The target is an exonuclease domain-containing protein from Rhizoctonia solani.

Target sequence: MHPYSAASTSLIPSKTPLAVPPKYYSPERYRGLSCLAVGAGAGGSVNMLAKVIIVDYWGNAMLDTFVRPTEPVIDYRTAQTKITDEDLDGPQALPFAIVQARVIELISGYIIIGHSLWNDLSVLGIG

Starting binder sequence: QSTAKVVFKLFKENPEDIEKKGTKIIKKNKKTGSLLVEHSYINKKTGKEGKISFFVLGPDDDGEFSDEELEEKAKNYIELFFNFLKDYKKQ

Computed backbone of the complex, before any changes:
Amino acid sequence: MHPYSAASTSLIPSKTPLAVPPKYYSPERYRGLSCLAVGAGAGGSVNMLAKVIIVDYWGNAMLDTFVRPTEPVIDYRTAQTKITDEDLDGPQALPFAIVQARVIELISGYIIIGHSLWNDLSVLGIG
Amino acid sequence: QSTAKVVFKLFKENPEDIEKKGTKIIKKNKKTGSLLVEHSYINKKTGKEGKISFFVLGPDDDGEFSDEELEEKAKNYIELFFNFLKDYKKQ
């Protein structure tokens, strides 16, 4: 449903109409992004993308996938992530390049909402 | 369990209970206009603090965005988001 409401009035005709931004964006313009990472590199200190979730405003999953490691996993961080080797080695884990491309497609043209998104964008290699 | 549902927690709160605390640009690209913004708030009824991040990919062009233009964009995204919450939840 579209609760969006906007009113625009031009008092002076011109070749370049006066743009009036809307009071709000419709719910469809918002998507949530969340990532989980596991540890790679020395001491498991390097963050490596392990799971991506993208939802619409209503919480429906548009993407919910494990991500195949591109480096050896040193620390699964299971206490926080609940991720195991079976999750990342299993058939449901998608290659990183496939996940990255799908994320870019799903976020392009949308207002992305999350917590500390710089961490998510960093492990996704975006931006 | 999906951390994305936690991200949309603000959509379920009563906008009248939210006090805006501040907006900070985390990352900006003056060439494309891409913005990563963090907004802090507090729920006046619970006293709990919250933070929410917004990210928008800018157009991939050779624009020259000033700091003032990007700050205004950041304020507009935050303002429009809260206007959306107020108007949407009234319906």
């Amino acid at each position: 449903m579209h609760p969006y409401s906007a009113a625009s009035t031009s008092l002076i005709p011109s070749k370049t109409p006066l743009a009036v931004p809307p009071k709000y964006y419709s719910p469809e313009r918002y998507r949530g992004l969340s990532c989980l990472a596991v540890g790679a590199g020395a001491g498991g200190s390097v963050n490596m993308l392990a799971k991506v979730i993208i939802v619409d405003y209503w919480g429906n999953a548009m993407l919910d996938t494990f991500v195949r490691p591109t480096e050896p996993v040193i620390d699964y961080r299971t206490a926080q992530t609940k991720i195991t080797d079976e999750d990342l080695d299993g058939p449901q884990a998608l290659p990183f390049a496939i996940v990255q491309a799908r994320v870019i497609e799903l976020i392009s043209g949308y207002i992305i909402i999350g917590h500390s998104l710089w961490n998510d964008l960093s492990v996704l290699g975006i931006g | 369990q999906s951390t994305a549902k936690v991200v949309f927690k603000l959509f379920k709160e009563n906008p009248e209970d939210i006090e805006k605390k501040g907006t900070k640009i985390i990352k900006k690209n003056k060439k494309t206009g891409s913005l990563l913004v963090e907004h802090s708030y507090i729920n006046k009824k619970t006293g709990k603090e919250g933070k929410i991040s917004f990210f928008v990919l800018g157009p991939d062009d050779d624009g020259e965005f000033s700091d003032e233009e990007l700050e205004e964009k950041a304020k507009n995204y935050i303002e429009l988001f809260f206007n959306f919450l107020k108007d949407y939840k009234k319906q």

All structures here are computer models, and the effects on binding are predicted from them rather than measured.

Problem: How does the binder mutant F11T+F81Q compare with the starting design?

Solution: Predicted binding is greatly reduced, so the starting design stays. Binder Phe11, in the first helix, rests against target Tyr57, and binder Phe81, in the second, against target Tyr30. Polar replacements probably cover these rings poorly, but the mutant cannot be placed reliably on the target, and neither mutation can be blamed alone.

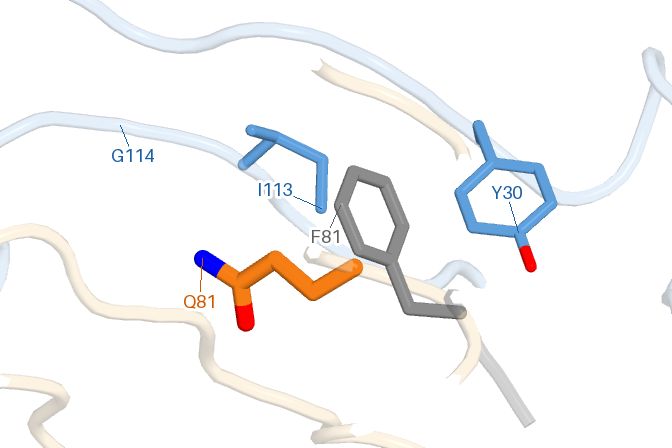
F81Q near target Tyr30, Ile113 and Gly114, with the old side chain gray, the new one orange and target residues blue. Here and below, any dashes link polar atoms that lie close in one sampled model; the description keeps to bonds found in a majority of the models.

Problem: What does F54I+L80E+D87A do to the starting design?

Solution: Predicted binding is improved, and all three mutations are carried forward. In the binder's third strand, Ile54 keeps the phenylalanine's contact with target Ile113 but drops target Ile111. In the second helix, binder Glu80 retains only Tyr25 of the target's Lys23, Tyr24 and Tyr25, while binder Ala87 gives up target Tyr24. Binder Leu57 newly meets target Ser108. These mostly lost contacts do not explain the gain.

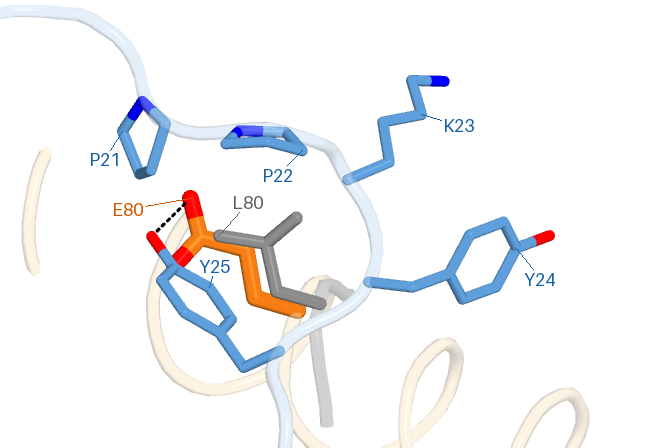
L80E beside the target stretch from Pro21 to Tyr25.

Problem: How does E38P+L57F fare against the best design so far?

Solution: It is predicted to bind far worse and is discarded. Binder Glu38 has no lasting target contact, and binder Leu57, just past the third strand, touches target Ser108. Proline removes a backbone NH and could disrupt the binder's second strand, while phenylalanine could crowd the interface. Without a trustworthy model of the complex, both remain guesses.

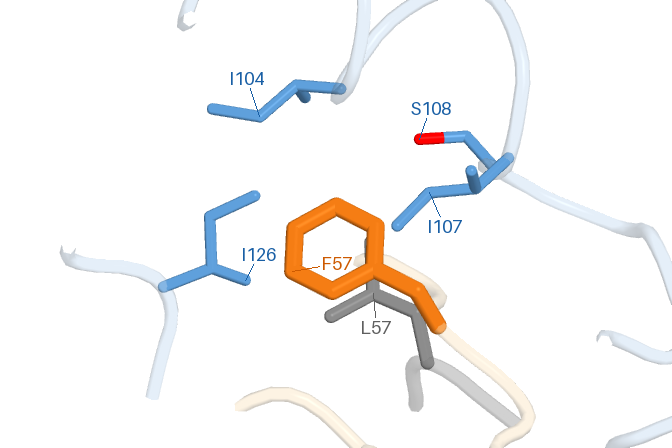
L57F with target Ile104, Ile107, Ser108 and Ile126.

Problem: What is the effect of F8H+L57Y?

Solution: This mutant falls far behind in the prediction and is dropped. Binder Phe8, in the first helix, lies against target Tyr57 and Gly59, whereas histidine only grazes target Tyr57 and Trp58. Binder Tyr57 extends the leucine's contact with target Ser108 to Ile104, Ile107 and Ile126. Those additions may not offset weaker hydrophobic packing at binder position 8, or the larger ring may itself fit poorly.

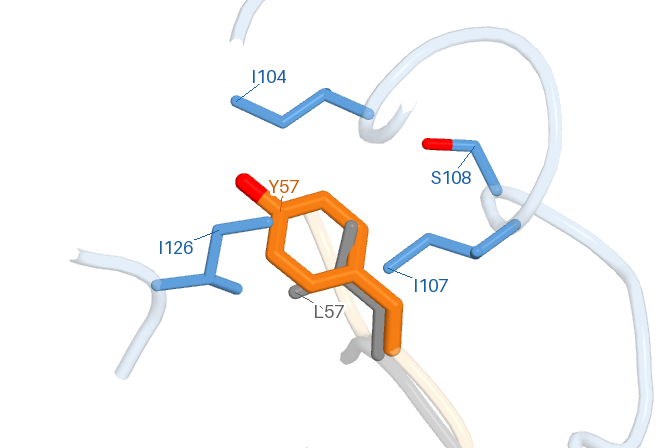
L57Y with target Ile104, Ile107, Ser108 and Ile126.

Problem: What happens with Q1L+L36M?

Solution: Predicted binding is weaker, so neither mutation stays. The binder's first residue has little contact to lose. In its second strand, Met36 meets the same target residues as leucine: Leu117, Trp118 and Leu121. The binder shifts, gaining contacts through its Ala4 and Lys5 but separating its Phe11 from target Tyr57. No clear cause emerges from this exchange.

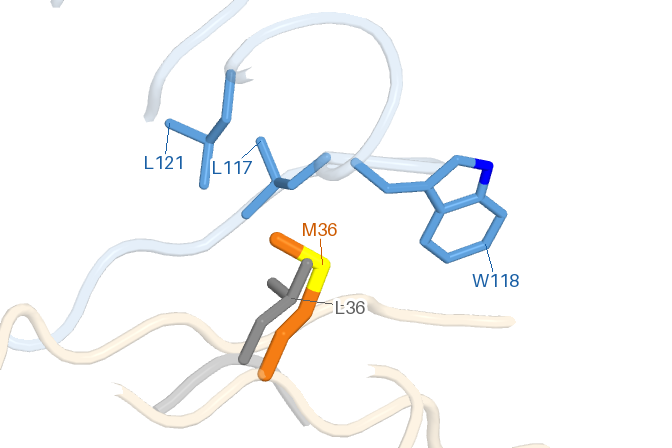
L36M with target Leu117, Trp118 and Leu121.

Problem: How does L36S+S53G+N83D perform?

Solution: The combination is predicted to be very harmful and is set aside. Binder Ser36 only brushes target Trp118, abandoning target Leu117 and Leu121. Binder Gly53 keeps the third strand's backbone hydrogen bond to target Gly114, but loses serine's bonds to the backbone of target Ser116 and Leu117, along with its packing on the latter. The binder moves, and its Asp83 reaches target Tyr25. Stripping both hydrophobic cover and hydrogen bonds from one patch plausibly explains the loss.

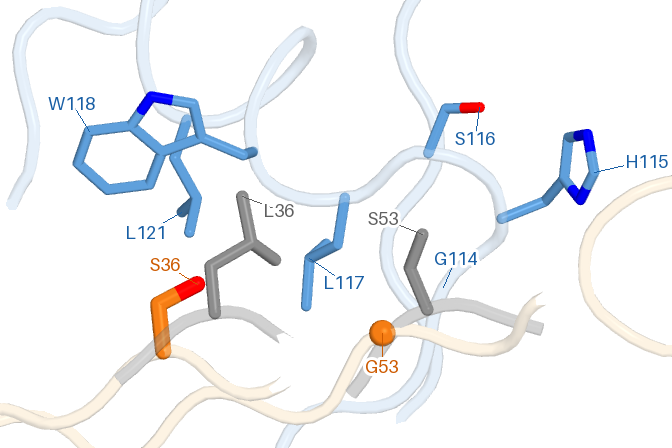
S53G and L36S with target Gly114 to Trp118 and Leu121.

Problem: What does F8W+F55V do?

Solution: Predicted binding is much weaker, and the best design so far stands. Binder Trp8 keeps target Tyr57 but loses target Gly59. In the binder's third strand, Val55 preserves the backbone bond to target Ile112, yet trades phenylalanine's contacts with target Ile107, Leu121 and Ile126 for Leu117 alone. The binder shifts, and its Leu36 and Val56 lose contacts too. Valine may be too short for this hydrophobic patch, though the tryptophan could also contribute.

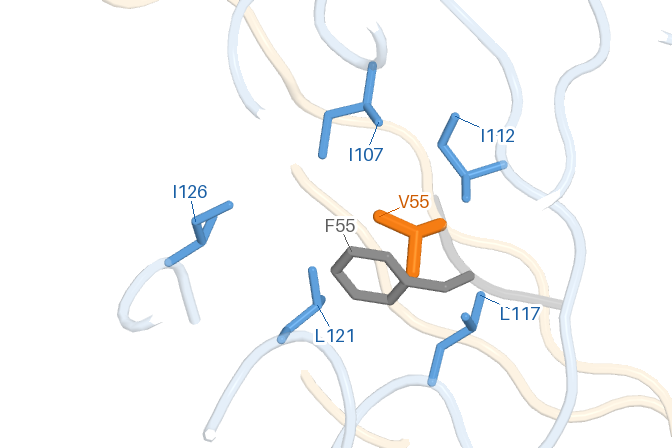
F55V with target Ile107, Ile112, Leu117, Leu121 and Ile126.

Problem: Where does F11K+K73Q stand?

Solution: It comes out behind in the prediction and is not kept. Like phenylalanine, binder Lys11 lies against target Tyr57, and it adds a hydrogen bond to that residue's backbone. Binder position 73 makes no stable contact either way. The binder repositions, parting its Val7 from target Ile113 and its Tyr88 from target Pro27, which may cost more than the new bond provides.

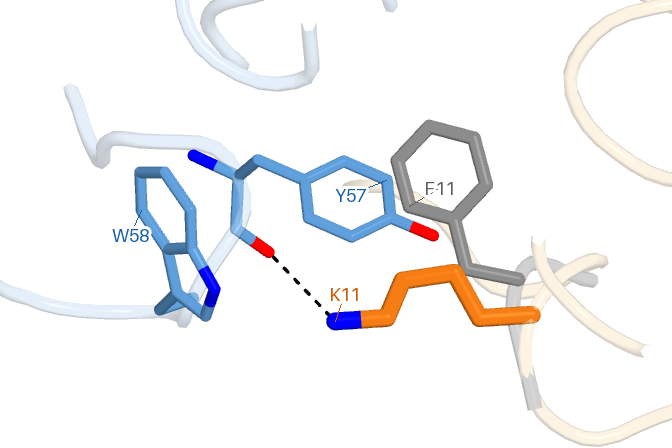
F11K near target Tyr57 and Trp58, with the old binder overlaid on the new pose.

Problem: What follows from K12R+G58K?

Solution: Predicted binding is stronger, making this the best design so far. Binder Lys12, in the first helix, has no lasting contact, but arginine hydrogen-bonds to the backbone of target Tyr57 and lies against target Tyr57 and Trp58. Its flat, charged guanidinium suits a site offering both aromatic rings and a backbone acceptor. Binder loop position 58 stays out of contact, so Arg12 is the likelier contributor, though it is not tested alone. The binder also settles differently: its Thr3 meets target His115 and its Ala4 meets target Gly32 and Leu33, while its Val7, Phe11 and Ile52 lose contacts.

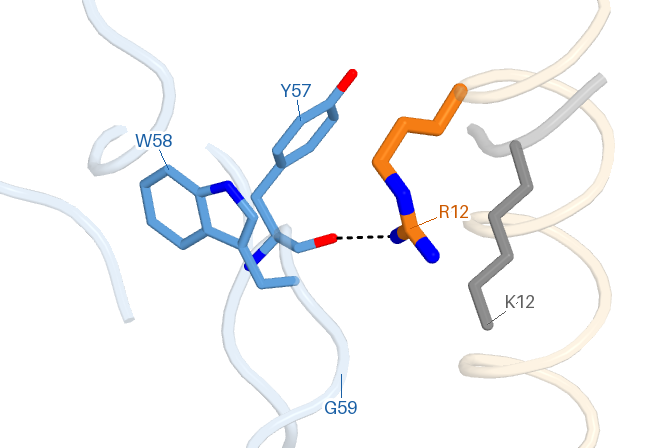
K12R near target Tyr57, Trp58 and Gly59, with the old binder overlaid on the new pose.

Problem: How does N83D+F84V compare with the best design so far?

Solution: The pair is predicted to be helpful, and both mutations are adopted. In the second helix, binder Val84 keeps phenylalanine's contacts with target Tyr25, Pro27, Tyr30 and Tyr57, losing only target Ser26. Binder Asp83, like asparagine, skims target Tyr25. Binder Glu80 now packs against that tyrosine, and backbone hydrogen bonds appear from binder Ala4 to target Ser34 and from binder Phe81 to target Tyr30. The smaller valine may let the helix seat more snugly, although the credit belongs to the pair.

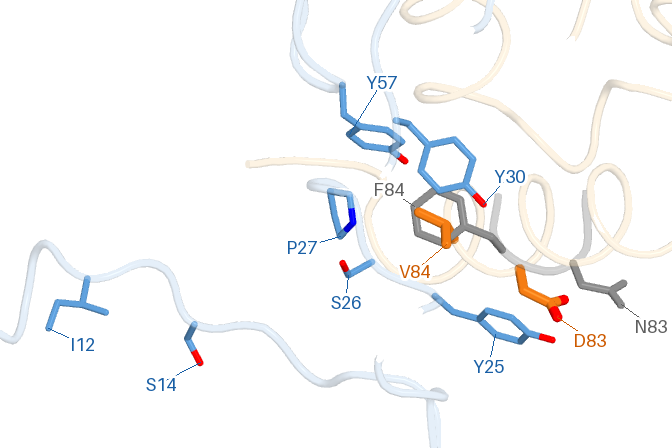
F84V and N83D with target residues including Tyr25, Pro27, Tyr30 and Tyr57.

Problem: What is the outcome of A4P+I52L?

Solution: The mutant is predicted to bind worse and is left behind. Binder Ala4, early in the first helix, sits against target Gly32 and Leu33 and hydrogen-bonds through its backbone to target Ser34. Proline, which has no backbone NH, loses all this and merely grazes target Gly59. Binder Ser2 and Thr3 lose their contacts too. Binder position 52 remains marginal, near target Gly114, so proline is the stronger suspect.

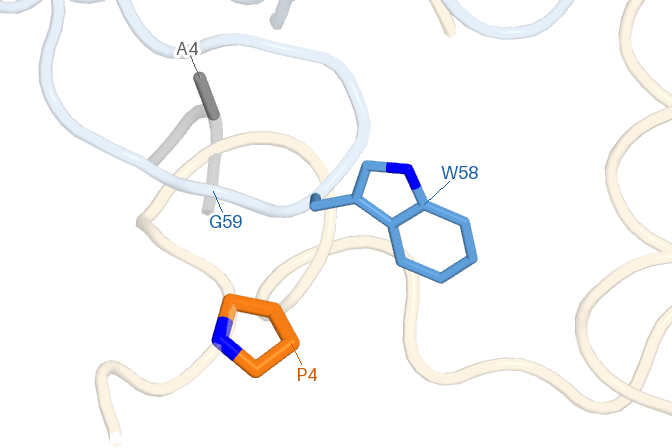
A4P near target Trp58 and Gly59, with the old binder overlaid on the new pose.

Problem: What does L57N+N76D do?

Solution: Predicted binding is essentially unchanged, and the best design so far remains. Binder Asn57 loses leucine's packing on target Ile107 but keeps the backbone bond to target Gly109. Binder position 76, in the second helix, stays out of steady contact. The backbone at binder position 57 appears to matter more than a hydrophobic side chain.

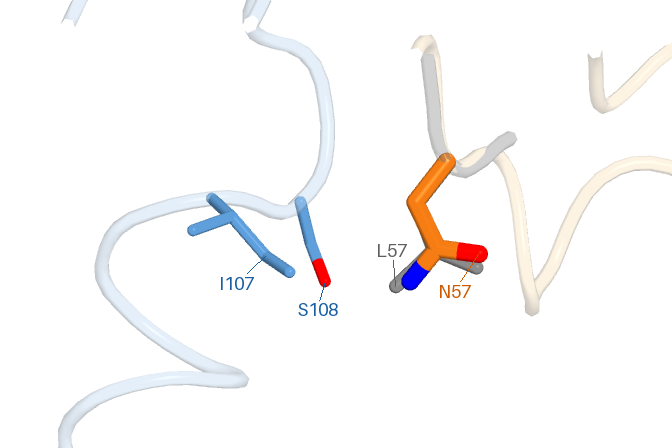
L57N with target Ile107 and Ser108.

Problem: How does A4P+N76D fare?

Solution: Predicted binding drops sharply, and the mutant is rejected. Binder Pro4 now touches target Ser34 and Ile53 but again lacks alanine's hydrogen bond. The binder shifts, and although its Ser2 bonds to target Ser34, its Ser2, Thr3 and Lys5 lose packing. Binder Asp76 makes no stable contact and was tolerated alongside L57N, which again points to proline.

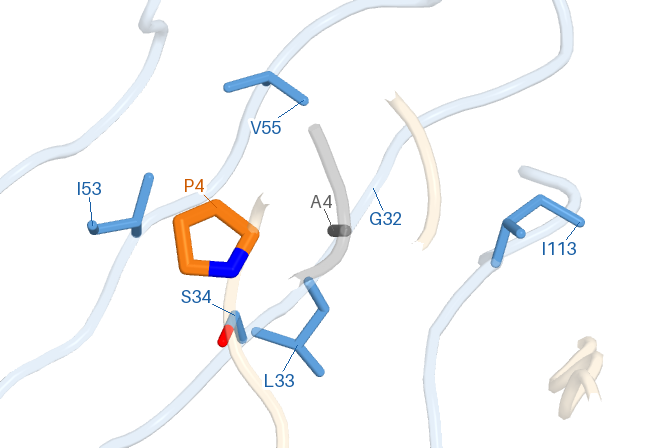
A4P with target Gly32, Leu33, Ser34, Ile53, Val55 and Ile113.

Problem: What is the effect of E80G+L85Y?

Solution: Predicted binding is reduced, so neither mutation is retained. In the second helix, binder Gly80 loses glutamate's contact with target Tyr25 and only skims target Tyr24 and Tyr30. Binder Tyr85 brushes target Tyr57, where leucine packs properly. The binder moves, and its Thr3 loses the bond to target Ser34. Glycine may loosen the helix, and tyrosine may fit less well than leucine.

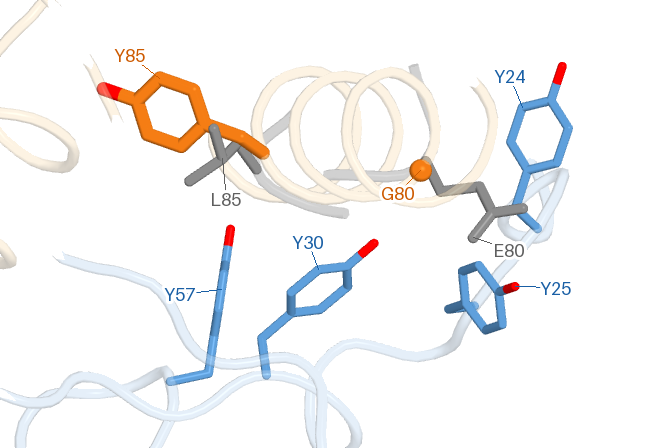
E80G and L85Y with target Tyr24, Tyr25, Tyr30 and Tyr57.

Problem: What happens with I52L+N76D+K90N?

Solution: The set is predicted to be harmless but offers no clear gain and is not adopted. All three binder positions are peripheral: Leu52 grazes target Ile113 and Gly114, Asp76 has no lasting partner, and Asn90 loses a faint contact with target Trp58. Binder Phe55 gains target Ile126, while hydrogen bonds to target Ser34 and Tyr57 disappear. Their loss is tolerated, so the harm attributed to A4P probably involves packing as well as a missing bond.

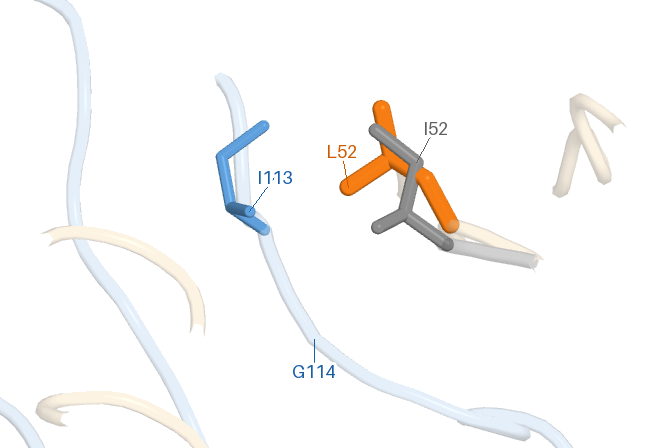
I52L with target Ile113 and Gly114.

Problem: How does F81W+Q91F perform?

Solution: It comes out behind in the prediction and is discarded. Binder Phe81 packs against target Tyr30 and Ile113 and hydrogen-bonds to the former through its backbone, whereas tryptophan hardly reaches that tyrosine. At the binder's C-terminus, Phe91 loses glutamine's contact with target Trp58. The binder shifts, and its Ser2 and Thr3 lose contacts. Tryptophan may be too bulky here, though the two mutations are not separated.

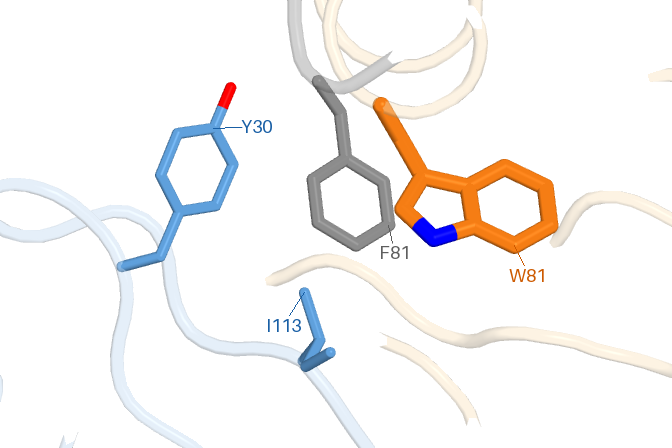
F81W with target Tyr30 and Ile113.

The best design overall carries K12R+F54I+G58K+L80E+N83D+F84V+D87A. It is predicted to bind far better than the starting design, with a confidently modelled interface.

Final binder sequence: QSTAKVVFKLFRENPEDIEKKGTKIIKKNKKTGSLLVEHSYINKKTGKEGKISIFVLKPDDDGEFSDEELEEKAKNYIEEFFDVLKAYKKQ

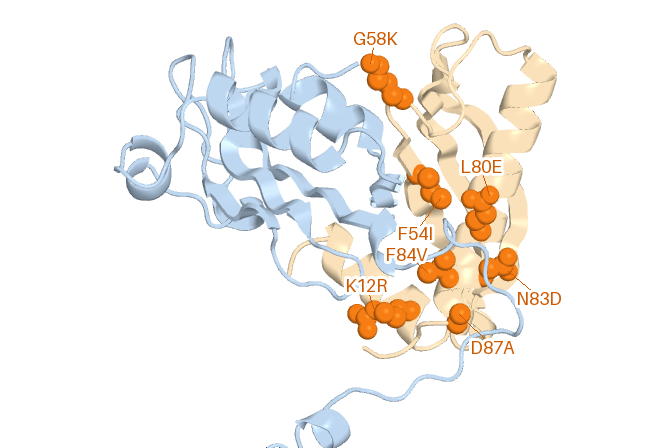
The final complex, with the target pale blue, the binder pale orange and side chains that differ from the start as orange spheres.

The predictions favor a binder whose third strand pairs with the target's backbone, through binder positions 53, 55 and 57 bonding to target Gly114, Ile112 and Gly109. Around this pairing, they favor binder Ser53 for hydrogen bonds to target Ser116 and Leu117, a large hydrophobic Phe55 against target Ile107 and Leu121, and binder Leu36 against target Trp118.

On the target's aromatic surface of Tyr25, Tyr30, Tyr57 and Trp58, they favor phenylalanine at binder positions 8 and 81, arginine at 12, a compact valine at 84 and leucine at 85. A small alanine suits binder position 4, beside target Gly32 and Leu33, while binder positions 52, 76 and 90 appear tolerant.

The predictions disfavor mutants with proline at binder position 4, aromatic rings at 57, tryptophan or the tested polar residues at 8 and 81, or shortened side chains at 36, 53 and 55. Because every mutant combines mutations, these individual preferences remain inferences.